The target was thioredoxin, with the sequence: MADNVIIITQDELDEVRSNNPKLVVDCWADWCGPCRLLTPILEKLAQDYAGRITFAKMNVDENQEAAQRFRIMAIPTILVFKDGKVVDQLIGLMPREDIEEVLRKHF

The starting design was a 78-residue minibinder: DPNLKITDEETEALLSYMREKWIPFAKKHGAGKYFSFMPAIVKELRPRVRKAGISDEDLDYVISLFQERMKKLADAAQ

Here is the predicted structure of the unmutated complex.
Amino acid sequence: MADNVIIITQDELDEVRSNNPKLVVDCWADWCGPCRLLTPILEKLAQDYAGRITFAKMNVDENQEAAQRFRIMAIPTILVFKDGKVVDQLIGLMPREDIEEVLRKHF
Amino acid sequence: DPNLKITDEETEALLSYMREKWIPFAKKHGAGKYFSFMPAIVKELRPRVRKAGISDEDLDYVISLFQERMKKLADAAQ
Repeated sequence: MADNVIIITQDELDEVRSNNPKLVVDCWADWCGPCRLLTPILEKLAQDYAGRITFAKMNVDENQEAAQRFRIMAIPTILVFKDGKVVDQLIGLMPREDIEEVLRKHF
Repeated sequence: DPNLKITDEETEALLSYMREKWIPFAKKHGAGKYFSFMPAIVKELRPRVRKAGISDEDLDYVISLFQERMKKLADAAQ
């Protein structure tokens, strides 16, 4: 079954943020234990917000230019894009309700 | 966190070790190589702390603290 969370690279990011007015990007890496705990939370959110908000994952070890560009120094980090621009970021593992509060603030 | 078994002394020792490794690495390769450093230091530390009885979850906590300190230092340098 296809995931509702798309996997993107830094080369795809500019196109994806341009084509998706409401975009949430989970920045993660294999060495990050808490990143694995955030994944099922975002999968459920992507399911519940399908057609309204686009959810993506980007591995920062494989996409270090983007990590530098967006000044990501701690993971997990969720970047919130509205109309192609970063409007918020969430750092660290958090419950679904905290993510949804930020989504309500911007979307 | 009441679920963590690692002591404050062990936590600070690991944070200090990671910082002592980071400083010369960053001077040689540039701070932009942070995501090359992190997987390397975690790969080094995980088997060593397991042997010392420190769980993967306890090390994950220390790694998260290190990241927070590095983020604060990077923000302060702007």

The site centred on the target's W31, beside its active-site cysteines, and on a loop running from R71 to I75. Around these lay the target's V60 and D61, the helical residues P34, Q64, A67 and Q68, and a strand bearing Q89 and I91. The binder met this surface mainly through its second and third helices. All structures and binding effects described here were model predictions, and experiments might show otherwise. Each variant was made from, and compared with, the current lead, which at first was the starting design.

The first replacement was Q67L, in the binder's third helix. The glutamine had rested against the target's W31 and A74 and hydrogen-bonded to the backbone of I75. The variant was predicted to bind worse than the current lead, and the model could not place it reliably. A leucine side chain cannot form that hydrogen bond, and here it probably offered too little in exchange.

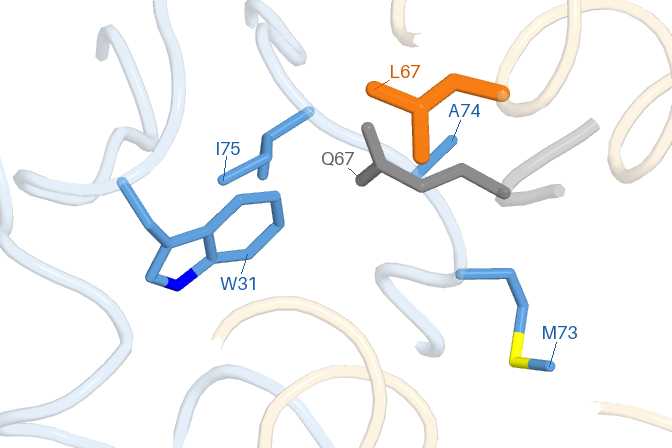
Q67L is shown with the old side chain in gray, the new one in orange, and the target's W31, M73, A74 and I75 in blue. The close-ups each come from a single predicted structure, whose polar contacts are dashed; the discussion ignores those that don't recur across predictions.

Q78F altered the binder's C-terminal residue, which had only grazed the target's R71. Predicted affinity worsened. No dependable complex emerged, and so marginal a contact did little to explain the loss.

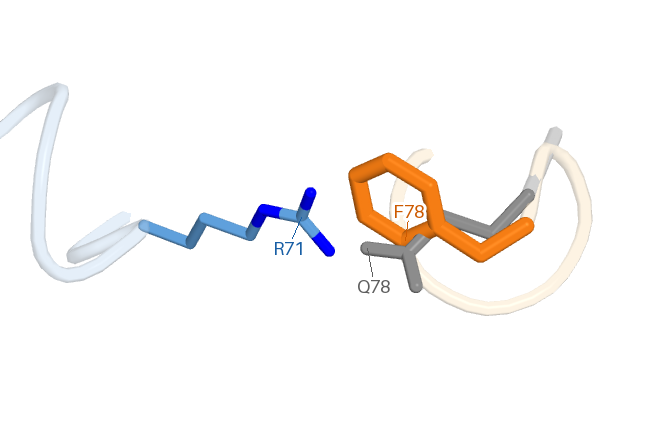
Q78F is shown beside the target's R71.

F35L replaced a second-helix phenylalanine that had nestled among the target's W31, V60, Q64, A67, I72 and I75. The model suggested that this loosened binding, and it left the new contacts uncertain. The smaller leucine probably filled this largely hydrophobic pocket less completely than the flat ring had.

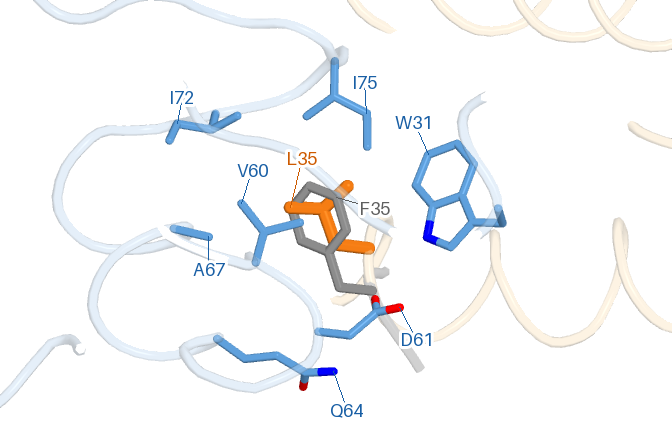
F35L is shown among the target's W31, V60, Q64, A67, I72 and I75.

R46H changed a second-helix arginine that had lightly brushed the target's W31. Upon this replacement, the complex was predicted to form less readily. Its geometry was unresolved, although histidine may have lacked the reach or the charge of arginine.

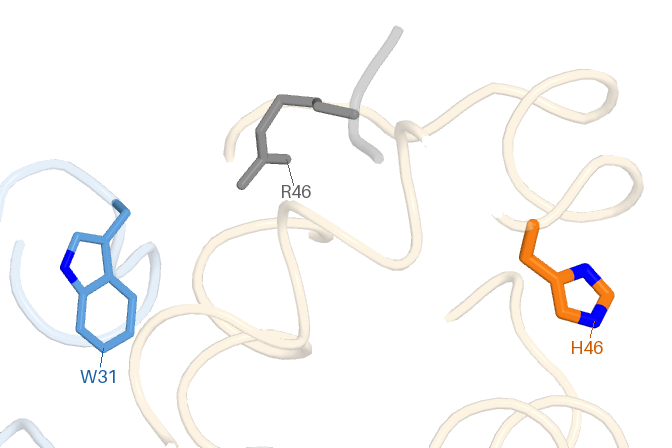
R46H, laid onto the earlier design's pose, is shown near the target's W31.

S36T and D60R were introduced together. The binder's S36, in the second helix, had hydrogen-bonded to the target's Q64, while its D60, in the third, had lain against the target's P34. The binder's modelled hold was weaker, with no clear placement. Either threonine's added methyl group or arginine's bulk and reversed charge could have been responsible.

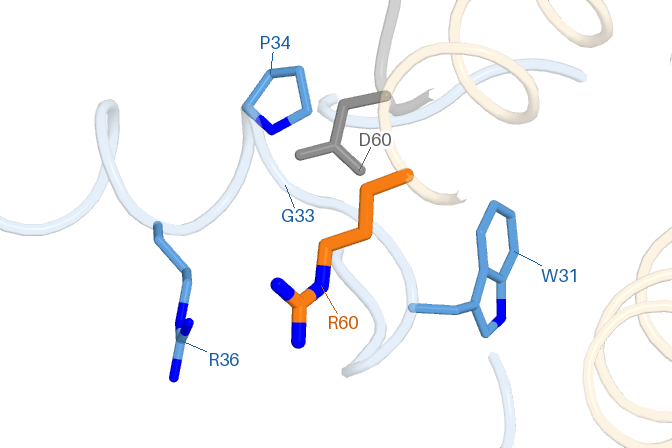
D60R is shown with the target's W31, G33, P34 and R36.

Y34F with Q67F altered two binder residues that had hydrogen-bonded to the target's backbone, Y34 of the second helix at M73 and Q67 at I75. The tyrosine had also leaned on M73. The computed effect was a reduction in binding, and the new contacts could not be assigned. Phenylalanine's side chain can make neither bond, a plausible cost that could not be divided between the replacements.

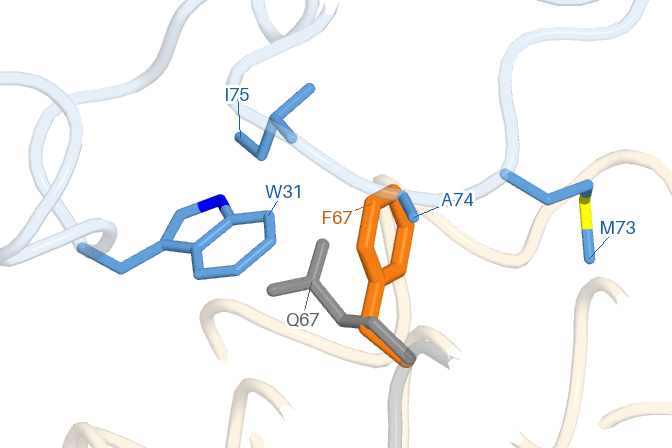
Q67F, laid onto the earlier design's pose, is shown with the target's W31, M73, A74 and I75.

K5N lay in a loop near the binder's N-terminus, where the lysine had made no lasting contact with the target. This variant was predicted to bind better and became the current lead. The asparagine made no lasting contact either, so the interface did not explain the gain.

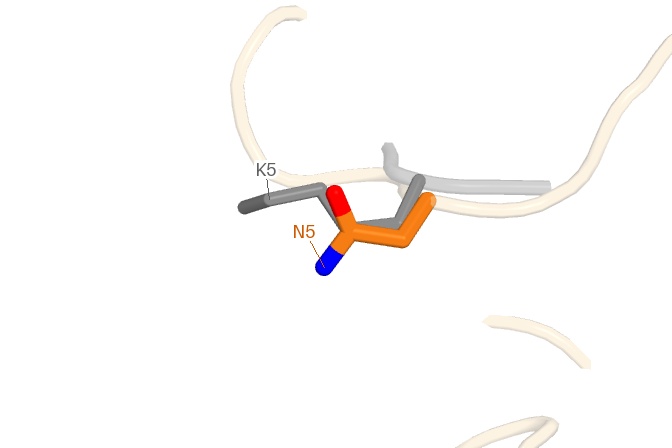
K5N is shown with no target residue close enough to be drawn.

Q67M returned to the binder glutamine that had touched the target's W31 and A74 and bonded to the I75 backbone. Predicted affinity worsened sharply, and no reliable binding mode was found. In this setting, methionine's flexible nonpolar chain apparently did not compensate for the missing amide.

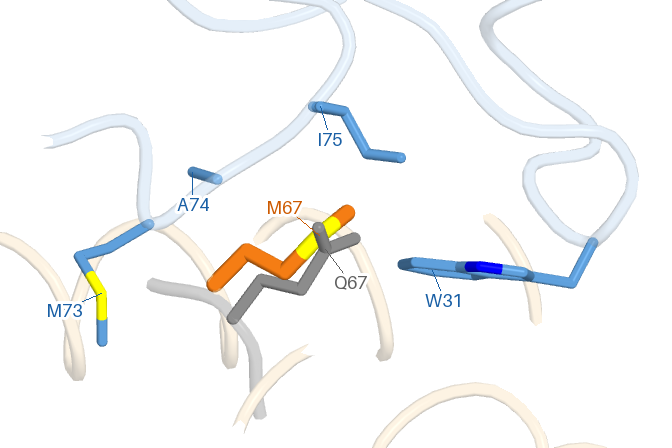
Q67M is shown with the target's W31, M73, A74 and I75.

F35Y added a hydroxyl to the binder ring seated in the target's hydrophobic pocket, where in the current lead it also touched M73. The model suggested much looser binding and gave no trustworthy arrangement. The hydroxyl may have been crowded, or buried without a partner. Taken with F35L, this pointed to a pocket closely matched to phenylalanine.

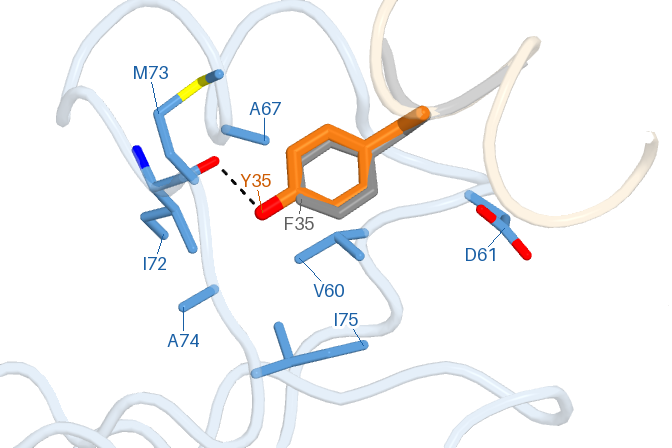
F35Y is shown among the target's V60, D61, A67, I72, M73, A74 and I75.

G32Y was then combined with the same pocket replacement, F35Y. The binder's G32, a loop residue, had made only glancing contact with the target's Q64 and Q68 in the current lead. The complex was predicted to form far less readily, and its structure remained uncertain. Since F35Y alone had been so costly, little could be inferred about G32Y.

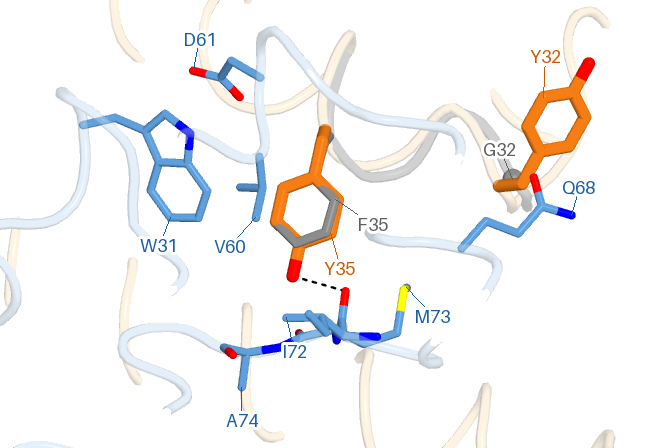
F35Y and G32Y are shown with the target's W31, V60, D61, Q68, I72, M73 and A74.

K71L replaced a third-helix lysine that had lain across the target's M73 and I91. The binder's predicted hold was much weaker, and it had no settled position. Although both partners were hydrophobic, the shorter, branched leucine may have been unable to follow the path of the lysine chain, which can pack while leaving its charge in water.

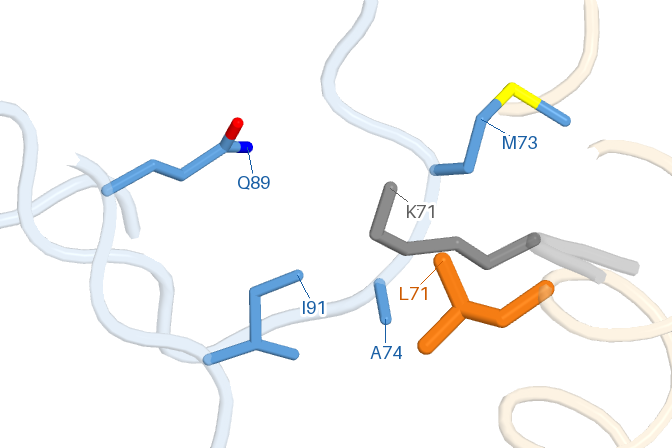
K71L is shown with the target's M73, A74, Q89 and I91.

G32E with K71L changed both the binder glycine near the target's Q64 and Q68 and the lysine against its M73 and I91. The computed effect was a large reduction in binding, without interpretable contacts. K71L could have accounted for this alone, leaving the glutamate's contribution unknown.

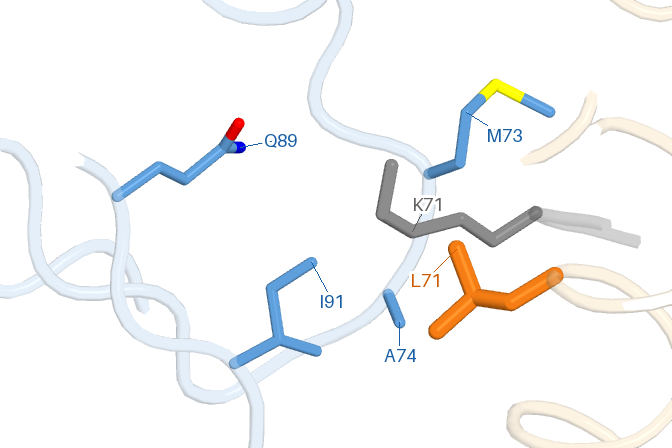
K71L, in the variant also carrying G32E, is shown with the target's M73, A74, Q89 and I91.

G32E with P39K paired the same loop replacement with a change to a second-helix proline that had rested on the target's W31. This variant was predicted to bind far better and became the current lead, retaining K5N. The binder's E32 now lay against the target's Q68, and its K39 touched both W31 and D61. Elsewhere, the binder's R46 gained a hydrogen bond to the backbone of the target's W31, while its I63 lost contact with that residue. Lysine plausibly suited the site by laying its methylene groups along the indole and bringing a positive charge near the aspartate, and removing proline may have let the helix adjust. Neither replacement was tested alone, so the gain belonged to the pair.

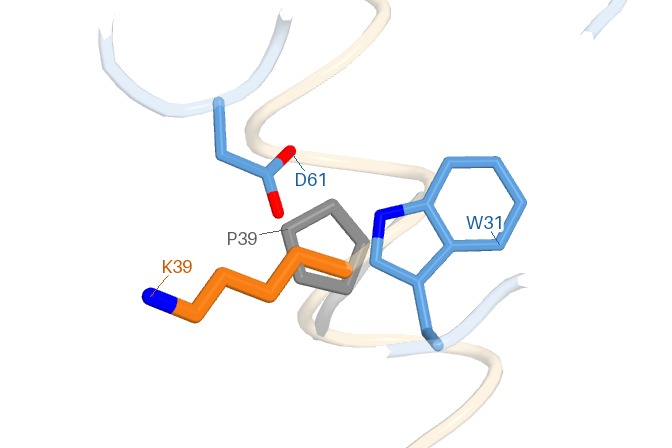
P39K is shown with the target's W31 and D61.

Y34L with Q67V put aliphatic residues at the two binder positions that had bonded to the backbone of the target's M73 and I75. Predicted affinity fell steeply, and the variant could not be placed with confidence. Losing both bonds while shortening both side chains probably left the target's loop poorly engaged, though the separate costs were unknown.

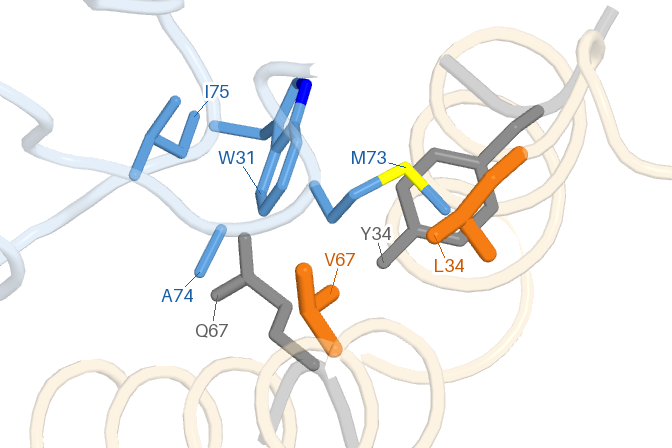
Q67V and Y34L are shown with the target's W31, M73, A74 and I75.

M38Q replaced a second-helix methionine that had pressed against the target's W31. The model suggested greatly loosened binding, with no well-defined complex. Glutamine is similar in length but polar, which implied that this part of the tryptophan favored a nonpolar neighbour.

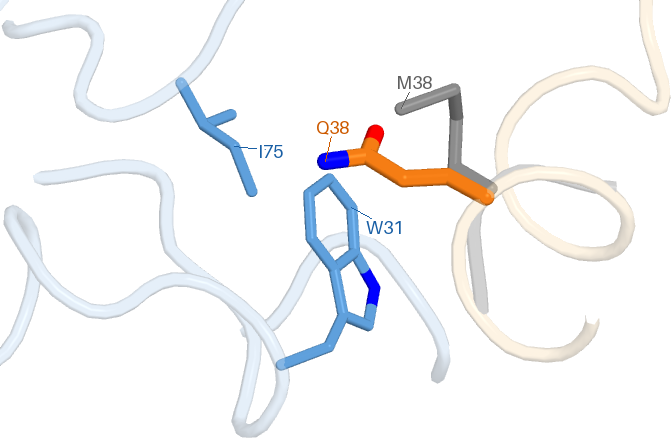
M38Q, laid onto the earlier design's pose, is shown with the target's W31 and I75.

K39V with V42A shortened two binder side chains that had touched the target's W31, the lysine also reaching D61. Upon these replacements, the complex was expected to form much less readily. Its contacts were unresolved, but together the smaller residues probably left the tryptophan less well covered.

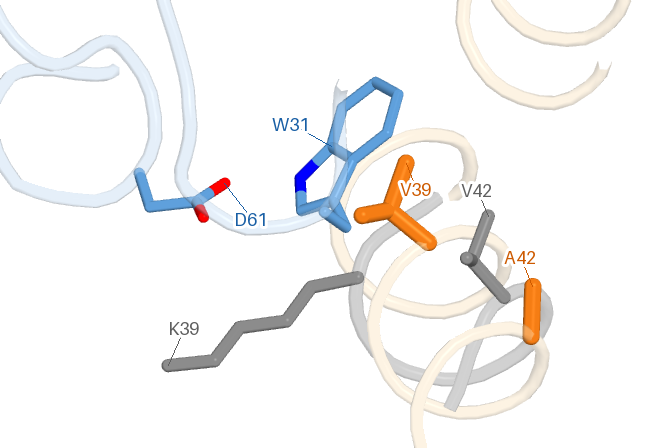
K39V and V42A, laid onto the earlier design's pose, are shown with the target's W31 and D61.

R46F replaced the binder arginine that by now hydrogen-bonded to the backbone of the target's W31. The modelled hold was far weaker, and no convincing placement appeared. As with histidine, a ring seemed a poor substitute for a long, flexible, charged side chain.

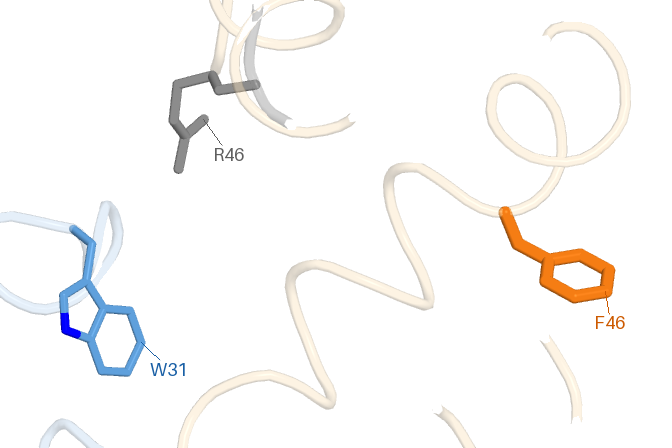
R46F, laid onto the earlier design's pose, is shown near the target's W31.

K39L changed only the binder lysine that had spanned the target's W31 and D61. The predicted effect was a large reduction in binding, with the geometry left in doubt. Hydrophobicity alone thus appeared insufficient here, and lysine's length, unbranched shape or charge may have mattered.

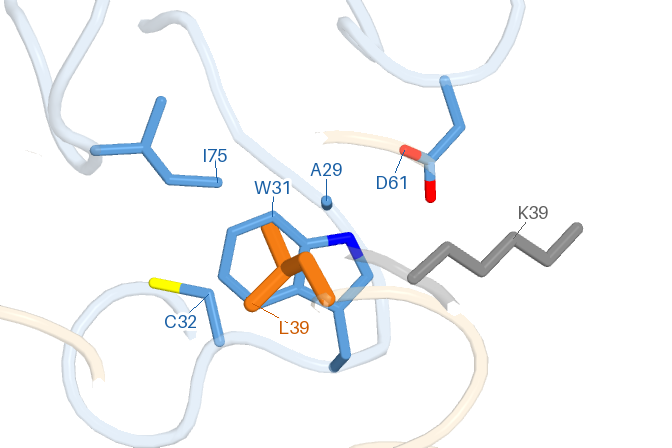
K39L is shown with the target's A29, W31, C32, D61 and I75.

Q67M with E68L changed neighbouring residues of the binder's third helix. The glutamine had kept its contacts with the target's W31, A74 and I75 backbone, whereas the glutamate had no persistent partner on the target. The variant was predicted to bind better and became the current lead. Its M67 fitted against the target's W31, A74 and I75, and its L68 just reached A74 and I91. The binder's K39 no longer touched the target's D61, and its R46 and Q78 lost hydrogen bonds to the target's W31 backbone and R71, respectively. A broader nonpolar patch may have outweighed these polar losses. Q67M alone had fared very poorly in an earlier lead, so its acceptance here could have depended on E68L, on the intervening G32E and P39K, or on both.

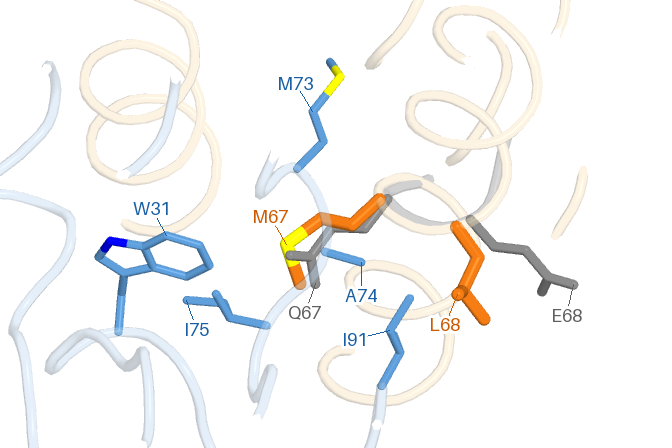
Q67M and E68L are shown with the target's W31, M73, A74, I75 and I91.

The best design overall carried K5N, G32E, P39K, Q67M and E68L. It was predicted to bind far better than the starting design, through a confidently modelled interface. Its sequence was: DPNLNITDEETEALLSYMREKWIPFAKKHGAEKYFSFMKAIVKELRPRVRKAGISDEDLDYVISLFMLRMKKLADAAQ

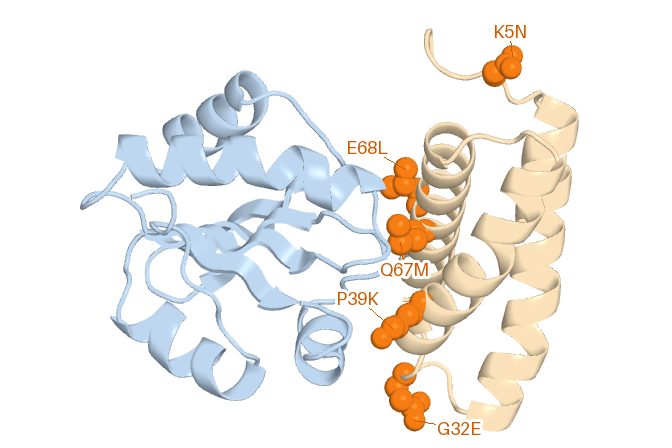
The whole final complex is shown with the target in pale blue, the binder in pale orange, and the side chains that differ from the start as orange spheres.

Taken together, the predictions favored a binder that surrounded the target's W31 and filled the adjacent pocket. That pocket preferred phenylalanine at binder position 35 to either leucine or tyrosine. The tryptophan was covered by the binder's nonpolar M38, V42 and M67 and by the long chain of its K39. The binder's Y34 and S36 supplied hydroxyl groups for hydrogen bonds to the target's M73 backbone and Q64, and its D60 met the target's P34, although none of these three was varied alone. Along the third helix, the binder's M70 and A74 lay against the target's M73, and its K71 against I91.

The predictions also favored long, flexible, basic side chains at binder positions 39, 46 and 71, where leucine at 39 or 71 and rings at 46 were costly. Position 67 accepted a hydrogen-bonding glutamine, or methionine in the company of L68, E32 and K39. Other changes to avoid were glutamine at 38, phenylalanine at 78, and the loss of the glutamine at 67 without supporting replacements. Added hydrophobicity was therefore no general route to better predicted binding, even on this largely nonpolar site, and the fit of each side chain among its neighbours appeared to matter more.